Side-chain replacements in a minibinder against a GyrI-like domain-containing protein

The site on this GyrI-like domain-containing protein mixes aromatic and aliphatic side chains with glycines, prolines, charged groups and exposed loop backbone. A binder has to cover the nonpolar surface without stranding the polar groups that lose their water in the process.

Target sequence: MTSIEIVNTKETPAIAIREKVKVAEIPAVMGRMYGELFPHLGKDVRCIGPPFALYHSWEGEVMDMEVGFPIAGKGIETGNVKTIMLPAVRAAVATHLGPYDRLTDTYNLMMEWMKANGHTPAAFMWEEYLNNPQEVPPDKLMTRLYWPIL

Starting binder, a helical design of 87 residues: MSLKEAIEAIKKEPKLSKKKKKELVKYLEALEDFAEENDHPQAILSSINHMEEYMEYELKKEGLEELLKAVKEGLRELSREVERRFQ

Co-folded model of the target and the binder:
């Protein structure tokens, strides 16, 4: 059973790359984008949480996708790698258990829950990829979803 | 097979262009460094999973199933090493 709760997030610096990506290409493009981020993380730009994907908008089958890592320490600005702030917002939060191609099921549950509780979802949202532990089969993948409430 | 052995197999794969080999090797080596230099196991483990999906996409479209199996094994061994290190 998916549990949905309202939380207040903290403003968190992150390094990120943002690209418009076709939905069908997301697995390949996301992996490349994280690959481009890895060399910039270490003790000075220290990773403090799981990777995320923030979806700013979509037009047809194109997503305006920003992927990154939350950080502590000073950020960087180099090429397509930028420092951004994950926002401090009131958000509906749920954890999706299962394969990524079933994420739509959890999104639909969150939308219905927000409607039933009088909440209006924002036009953007983000996912954290928690994945745990050991040779995890697809049905054990964990994705935390943050959907800000207007 | 270790991830280092899988990287060497990529370097020797005749079906991959020189540019594609450099790209794949670059990302796998960066992931190894990330895993060794960071102390957040969930970030490392989820990154390994996303790299596996990327490699599956790239290698399947070239029909490179044996190479993909080697890469997956290397990535899963890296995951187990990370889990042991942080338990």
């Amino acid at each position: 059973m998916t549990s949905i709760e309202i939380v207040n997030t903290k403003e968190t610096p992150a390094i990120a790359i943002r690209e418009k990506v076709k939905v069908a290409e997301i697995p390949a493009v996301m992996g490349r984008m994280y690959g481009e981020l890895f060399p910039h993380l270490g003790k000075d730009v220290r990773c403090i949480g799981p990777p995320f994907a923030l979806y700013h908008s979509w037009e047809g089958e194109v997503m305006d996708m920003e992927v990154g890592f939350p950080i502590a320490g000073k950020g960087i600005e180099t090429g397509n790698v930028k420092t951004i702030m994950l926002p401090a917002v009131r958000a509906a939060v749920a954890t999706h258990l299962g394969p990524y191609d079933r994420l739509t099921d959890t999104y639909n549950l969150m939308m219905e829950w927000m409607k039933a509780n009088g909440h209006t979802p924002a036009a953007f949202m983000w996912e954290e990829y928690l994945n745990n532990p050991q040779e995890v089969p697809p049905d054990k993948l964990m994705t935390r979803l943050y959907w800000p409430i207007l | 097979m270790s991830l280092k052995e899988a990287i060497e197999a990529i370097k020797k794969e005749p079906k991959l262009s020189k540019k594609k080999k450099k790209e794949l090797v670059k990302y796998l080596e960066a992931l190894e460094d990330f895993a060794e230099e960071n102390d957040h196991p969930q970030a490392i483990l989820s990154s390994i999973n996303h790299m596996e999906e990327y490699m599956e996409y790239e290698l399947k479209k070239e029909g490179l199933e044996e190479l993909l199996k080697a890469v997956k094994e290397g990535l899963r061994e890296l995951s187990r090493e990370v889990e042991r290190r942080f338990q």

All structures and binding outcomes described here are computed, not measured. Each round applies its replacements to the best design so far, called the baseline. Residues belong to the binder unless identified as the target's.

Round 1. Against the baseline, the L31F+H50Q variant loses on predicted affinity. In the starting design, L31 in helix 2 rests on target F38, and H50 in helix 3 sits among target Y34, Y100 and Y129. The variant cannot be placed reliably, so its contacts are unknown. Phenylalanine may crowd the first site and glutamine may fill the second poorly, but the two effects cannot be separated.

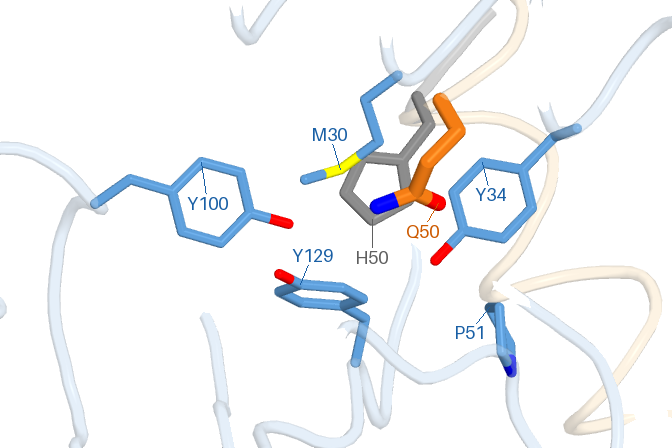
H50Q is shown with the old side chain in gray, the new one in orange, and target M30, Y34, P51, Y100 and Y129 in blue. Here and below, any dashes link polar atoms that lie close in one sampled model; a bond that most other predictions lack is treated as absent in the text.

Round 2. The computed comparison of E23D with the baseline comes out about even. E23 in helix 2 only grazes target R32, and the shorter aspartate keeps the charge but makes no lasting contact. Hydrogen bonds from H40 to the target I48 backbone and from N49 to target Y100 also disappear, without evident cost. The replacement is not kept.

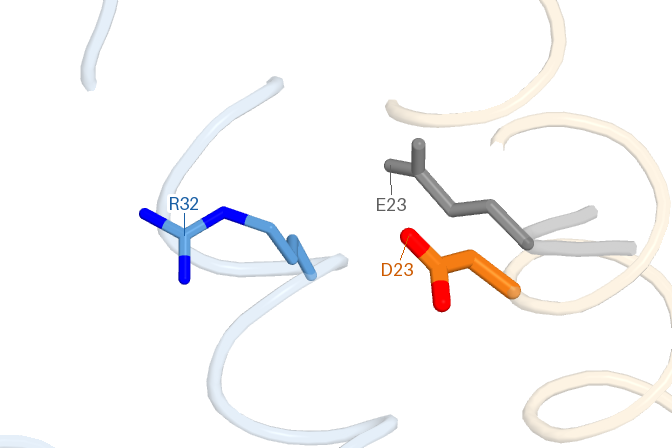
E23D is shown beside target R32.

Round 3. Once F34I+H50S is in the sequence, affinity is expected to be lower. F34 in helix 2 lies against a hydrophobic cluster of target F38, L41, C47 and F69, while H50 meets the three target tyrosines. No dependable binding geometry emerges for the variant. Each replacement trades a ring for something smaller and plausibly leaves space unfilled, though either could account for the loss.

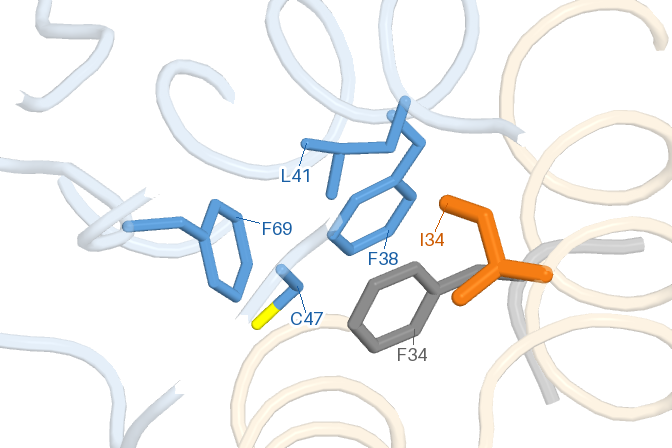
F34I is shown with target F38, L41, C47 and F69.

Round 4. For binding to the target, L31H+N49R is predicted to be very harmful. In the baseline, L31 touches target F38, and N49 hydrogen-bonds to target Y100 while lying against target N131. The variant's placement is uncertain. Histidine brings polarity to a nonpolar contact, and arginine puts a long cation where a short amide fits; either or both may be responsible.

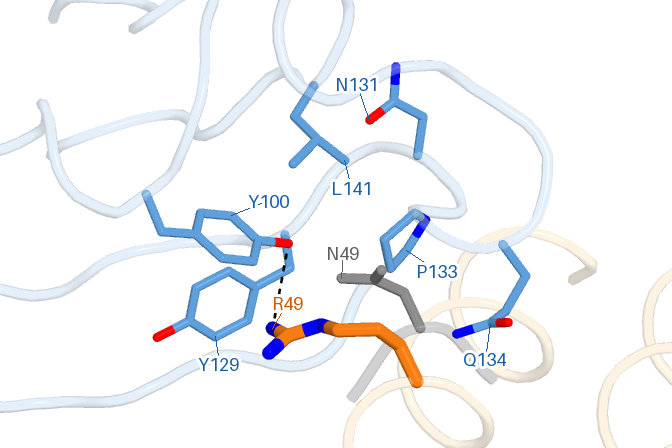
N49R is shown with nearby target residues, including Y100, N131 and L141.

Round 5. The S47G variant wins against the baseline on predicted affinity. S47 in helix 3 presses on target F38, whereas glycine hardly reaches it, and loop residue N38 gains a hydrogen bond to the target C47 backbone. Glycine usually costs helix stability, but removing a hydroxyl from beside a nonpolar ring may let the surrounding surfaces settle together. S47G enters the baseline.

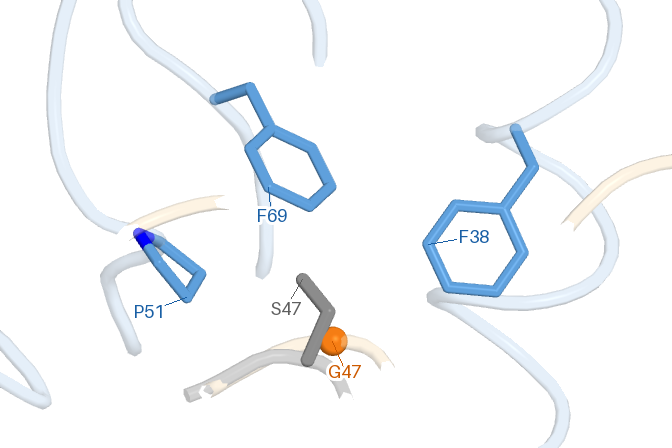
S47G is shown with target F38, P51 and F69.

Round 6. Compared with the baseline, K72T is computed to bind worse. Neither lysine nor threonine at this helix 4 position makes a persistent target contact, yet S46 loses its packing against target Y129 and N49 its hydrogen bond to target Y100. Direct contacts do not explain the result. A β-branched residue may disturb the helix and, through it, the binding face.

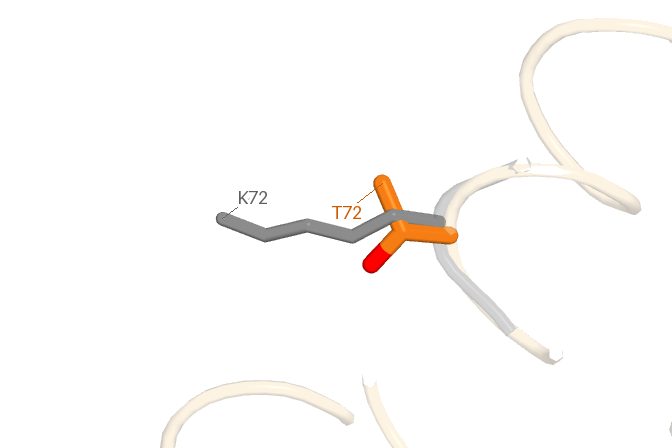
K72T is shown with no target residue near enough to draw.

Round 7. With H40Y in the sequence, modelled affinity is lower. Loop residue H40 now hydrogen-bonds to the target C47 backbone and touches target I48. Tyrosine spreads over target I48, G49 and P50 but lacks that bond. Although H50 gains contact with target M30, Q42 leaves target L130, and S46 loses both its packing and its hydrogen bond with target Y129. Wider coverage apparently does not repay the lost polar anchors.

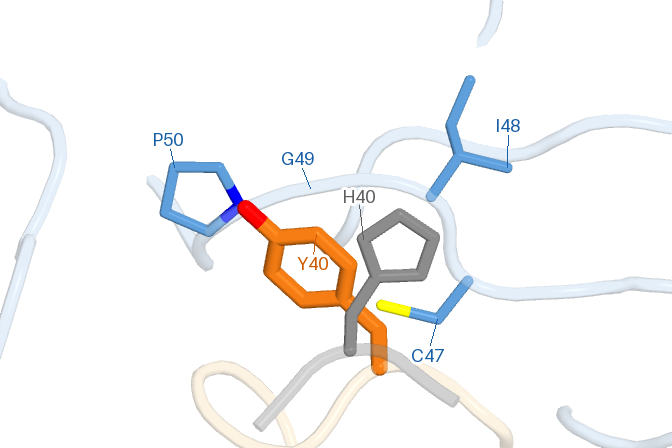
H40Y is shown with target C47, I48, G49 and P50.

Round 8. L31M+E83Y is strongly detrimental to predicted binding. Methionine keeps leucine's contact with target F38. In helix 4, tyrosine keeps the contact of E83 with target E135 while removing a close pairing of negative charges, which would ordinarily help. N38 loses its bond to the target C47 backbone, but these changes hardly explain so large a loss, and neither replacement can be singled out.

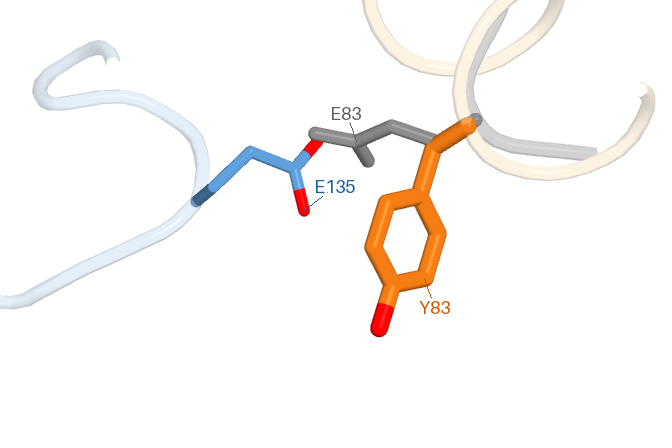
E83Y is shown beside target E135.

Round 9. Against the baseline, the A30I variant loses heavily on predicted affinity. The methyl group of A30 in helix 2 fits against target F38 and P39, and with isoleucine there is no trustworthy model of the complex. The likely reading is that the two helices approach too closely here to admit a bulky, branched side chain, however hydrophobic.

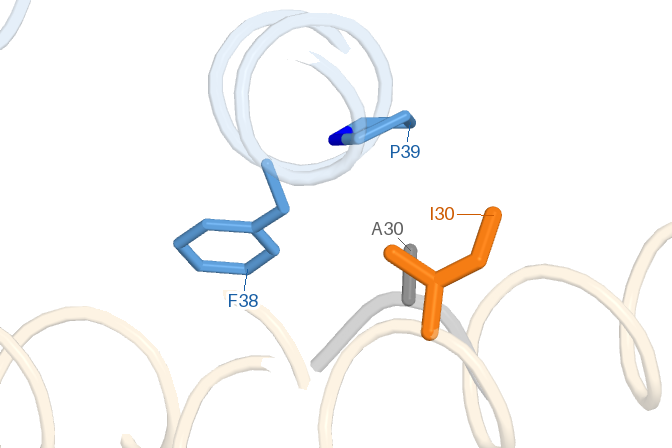
A30I is shown with target F38 and P39.

Round 10. The computed comparison puts L45Y below the baseline. L45 in helix 3 merely brushes target N132, while tyrosine lies against it. Contacts also form between I48 and target Q134, H50 and target M30, and E53 and target P27. However, N38 and N49 lose their hydrogen bonds to the target, and S46 no longer packs against target Y129. The large ring seems to shift the binder at the expense of more useful interactions.

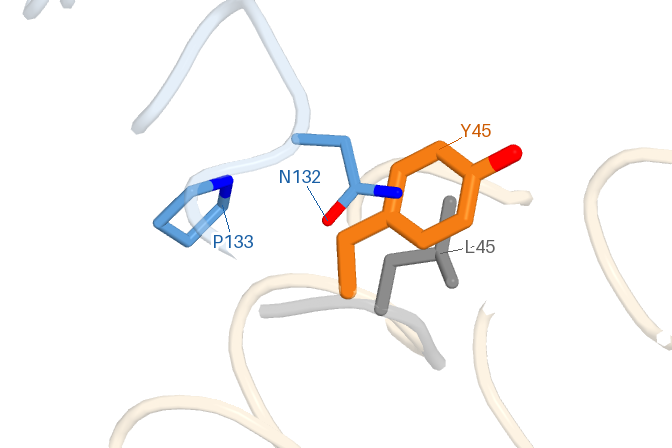
L45Y is shown with target N132 and P133.

Round 11. Once N38D is in place, affinity is expected to fall. Asparagine can donate a hydrogen bond to the target C47 backbone; charged aspartate cannot, and it finds no stable contact. The packing of S46 against target Y129 and the bond from N49 to target Y100 also go. Because the two side chains are similar in shape, the lost donor or added charge is the probable cause.

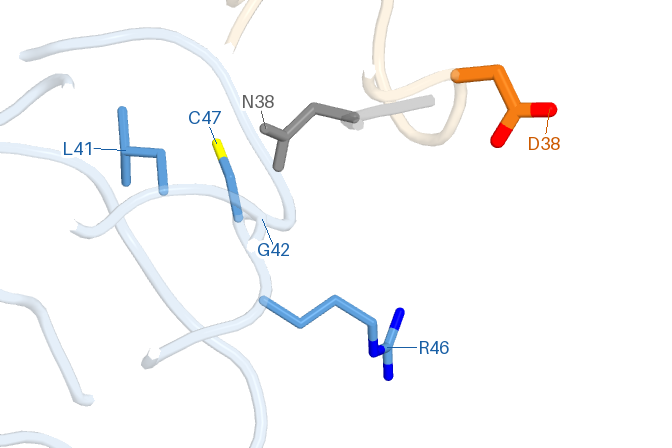
N38D is shown with target L41, G42, R46 and C47.

Round 12. For binding to the target, E37H is predicted to be harmful. E37 in helix 2 lightly touches target L41 and G42, whereas histidine holds no contact, and neighboring N38 loses its bond to the target C47 backbone. The original contact is so slight that the cost may arise in the adjoining loop.

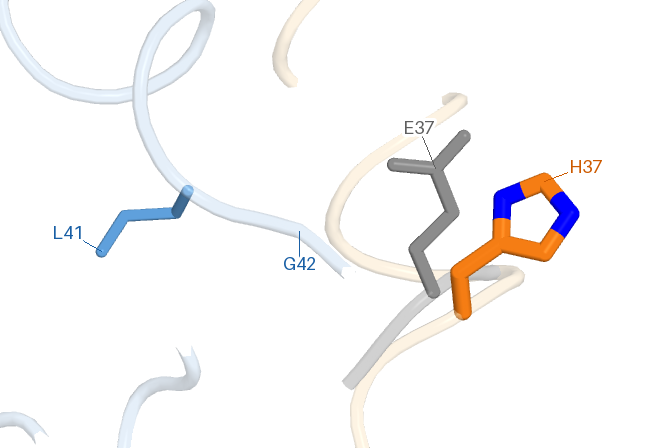
E37H is shown with target L41 and G42.

Round 13. The N38P variant loses to the baseline by a wide margin on modelled affinity. Proline gives up the hydrogen bond to the target C47 backbone without forming another contact, and S46 loses its packing against target Y129. Proline also restricts the backbone and may distort this loop, which would explain a greater penalty than aspartate incurs.

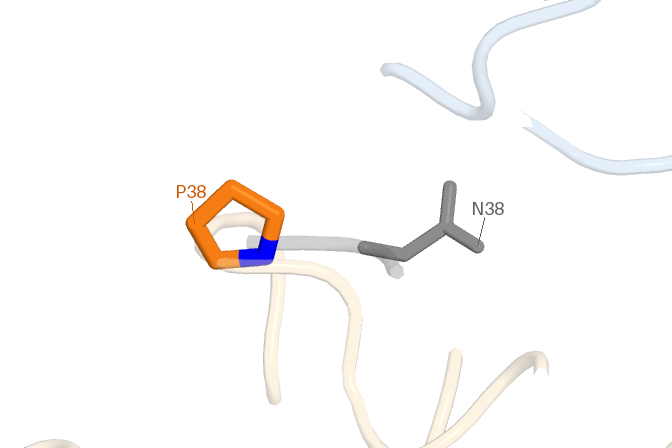
N38P is shown with the old binder laid onto the new pose and no target residue near enough to draw.

Round 14. Compared with the baseline, Y27G is computed to bind better. Y27 in helix 2 lies across target R32, G35 and E36 and hydrogen-bonds to the last of these. Glycine gives all this up and only skims target F38, while the N38 hydrogen bond moves from the backbone of target C47 to that of target L41. Despite its contacts, the tyrosine may hold the helix away from a better fit. Y27G joins S47G in the baseline.

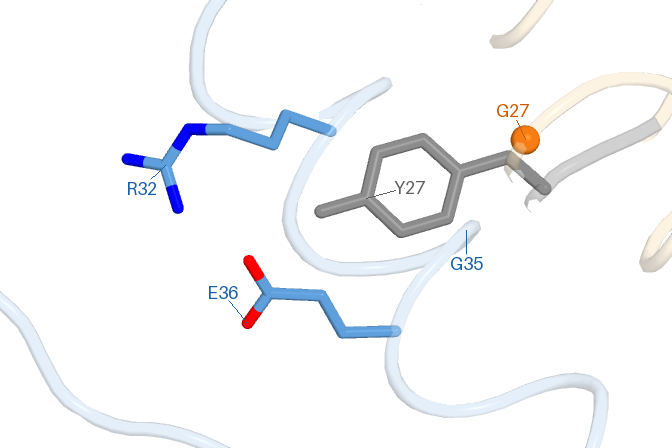
Y27G is shown with target R32, G35 and E36.

Round 15. With L45Y introduced into this newer baseline, predicted affinity is much lower. L45 now touches target P133 and makes a backbone hydrogen bond with target N131; tyrosine instead rests on target N132. Q42 gains packing and a hydrogen bond with target N131, and I48 reaches target Q134. Meanwhile N38, H40 and S46 lose their bonds to the backbone of target L41, I48 and Y129, respectively. As in round 10, added bulk appears to displace established hydrogen bonds.

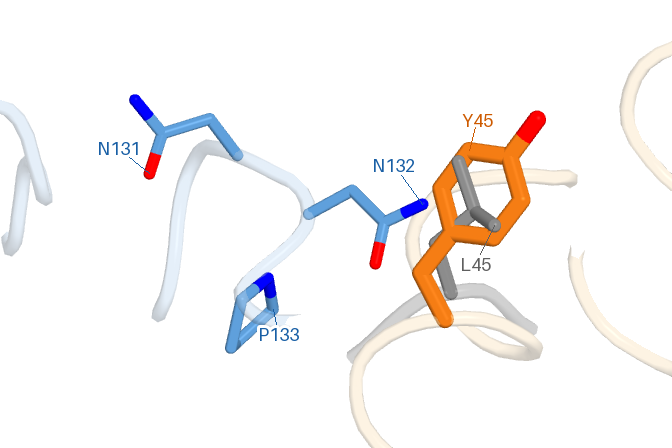
L45Y is shown with target N131, N132 and P133.

Round 16. For binding to the target, E37K+N49E is predicted to be beneficial. Position 37 stays peripheral, as lysine grazes target G42 and drops the faint contact with target L41. At position 49, a hydrogen bond to target Y100 gives way to packing against target Y100 and L141. The longer reach of glutamate or the redistributed charge may help, but neither replacement is tested alone. Both enter the baseline.

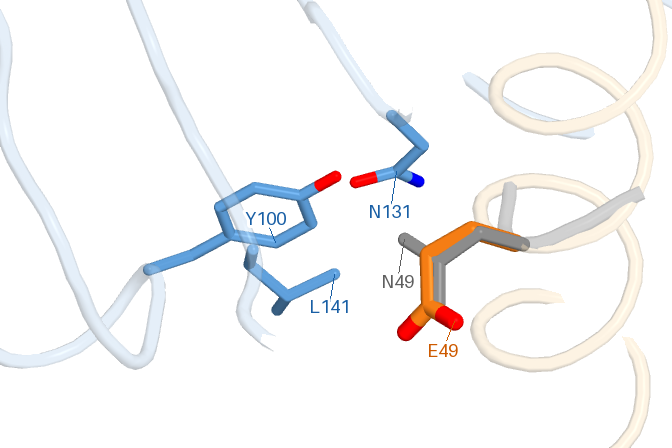
N49E is shown with target Y100, N131 and L141.

Round 17. Against the baseline, the H50F variant loses badly on predicted affinity. H50 contacts target M30, Y34, Y100 and Y129. Phenylalanine keeps these except for target Y100, and S46 loses its packing against target Y129. A ring alone appears insufficient: the smaller, polar imidazole probably suits this tyrosine-lined pocket better. A need for both shape and polarity would also fit the paired losses involving glutamine and serine.

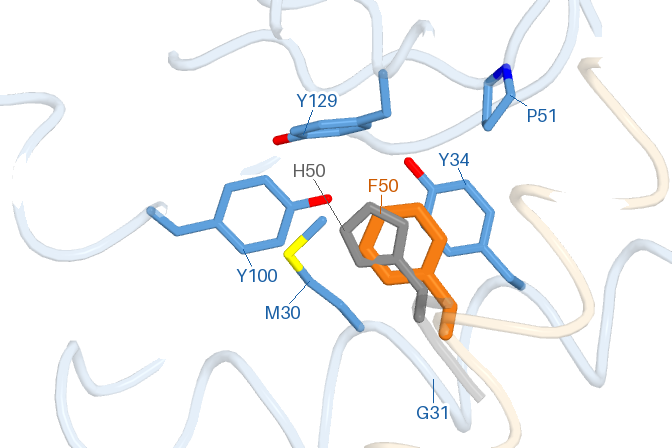
H50F is shown with target M30, G31, Y34, P51, Y100 and Y129.

The best design is the baseline reached in round 16, carrying Y27G+E37K+S47G+N49E. It is predicted to bind far better than the starting design, and its interface is modelled with confidence.

Final sequence: MSLKEAIEAIKKEPKLSKKKKKELVKGLEALEDFAEKNDHPQAILSGIEHMEEYMEYELKKEGLEELLKAVKEGLRELSREVERRFQ

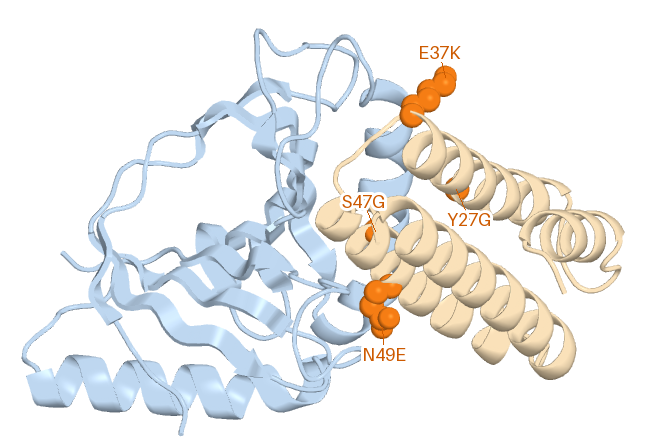
The whole final complex is shown with the target in pale blue, the binder in pale orange, and the side chains that differ from the start as orange spheres.

The predictions favor a binder that fits closely around target F38. A30, L31 and F34 supply nonpolar packing there, although the replacements at 31 and 34 occur only in pairs, leaving their individual requirements less certain. Small residues are favored nearby: alanine over isoleucine at 30, and glycine over the starting residues at 27 and 47. Along helix 3, the predictions favor histidine at 50 among the target tyrosines, leucine over tyrosine at 45, and glutamate at 49 when accompanied by lysine at 37 in helix 2. Y54 and Y57 cover the surface around target A28 but remain untested.

The favored design also reaches exposed target backbone through compact polar side chains, namely N38, H40 and S46. The predictions argue against aspartate or proline at 38, tyrosine at 40 or 45, and phenylalanine at 50, as well as histidine at 37 and threonine at the distant position 72. Overall, they favor close approach and preserved hydrogen bonds to the target backbone over larger side chains that simply touch more surface.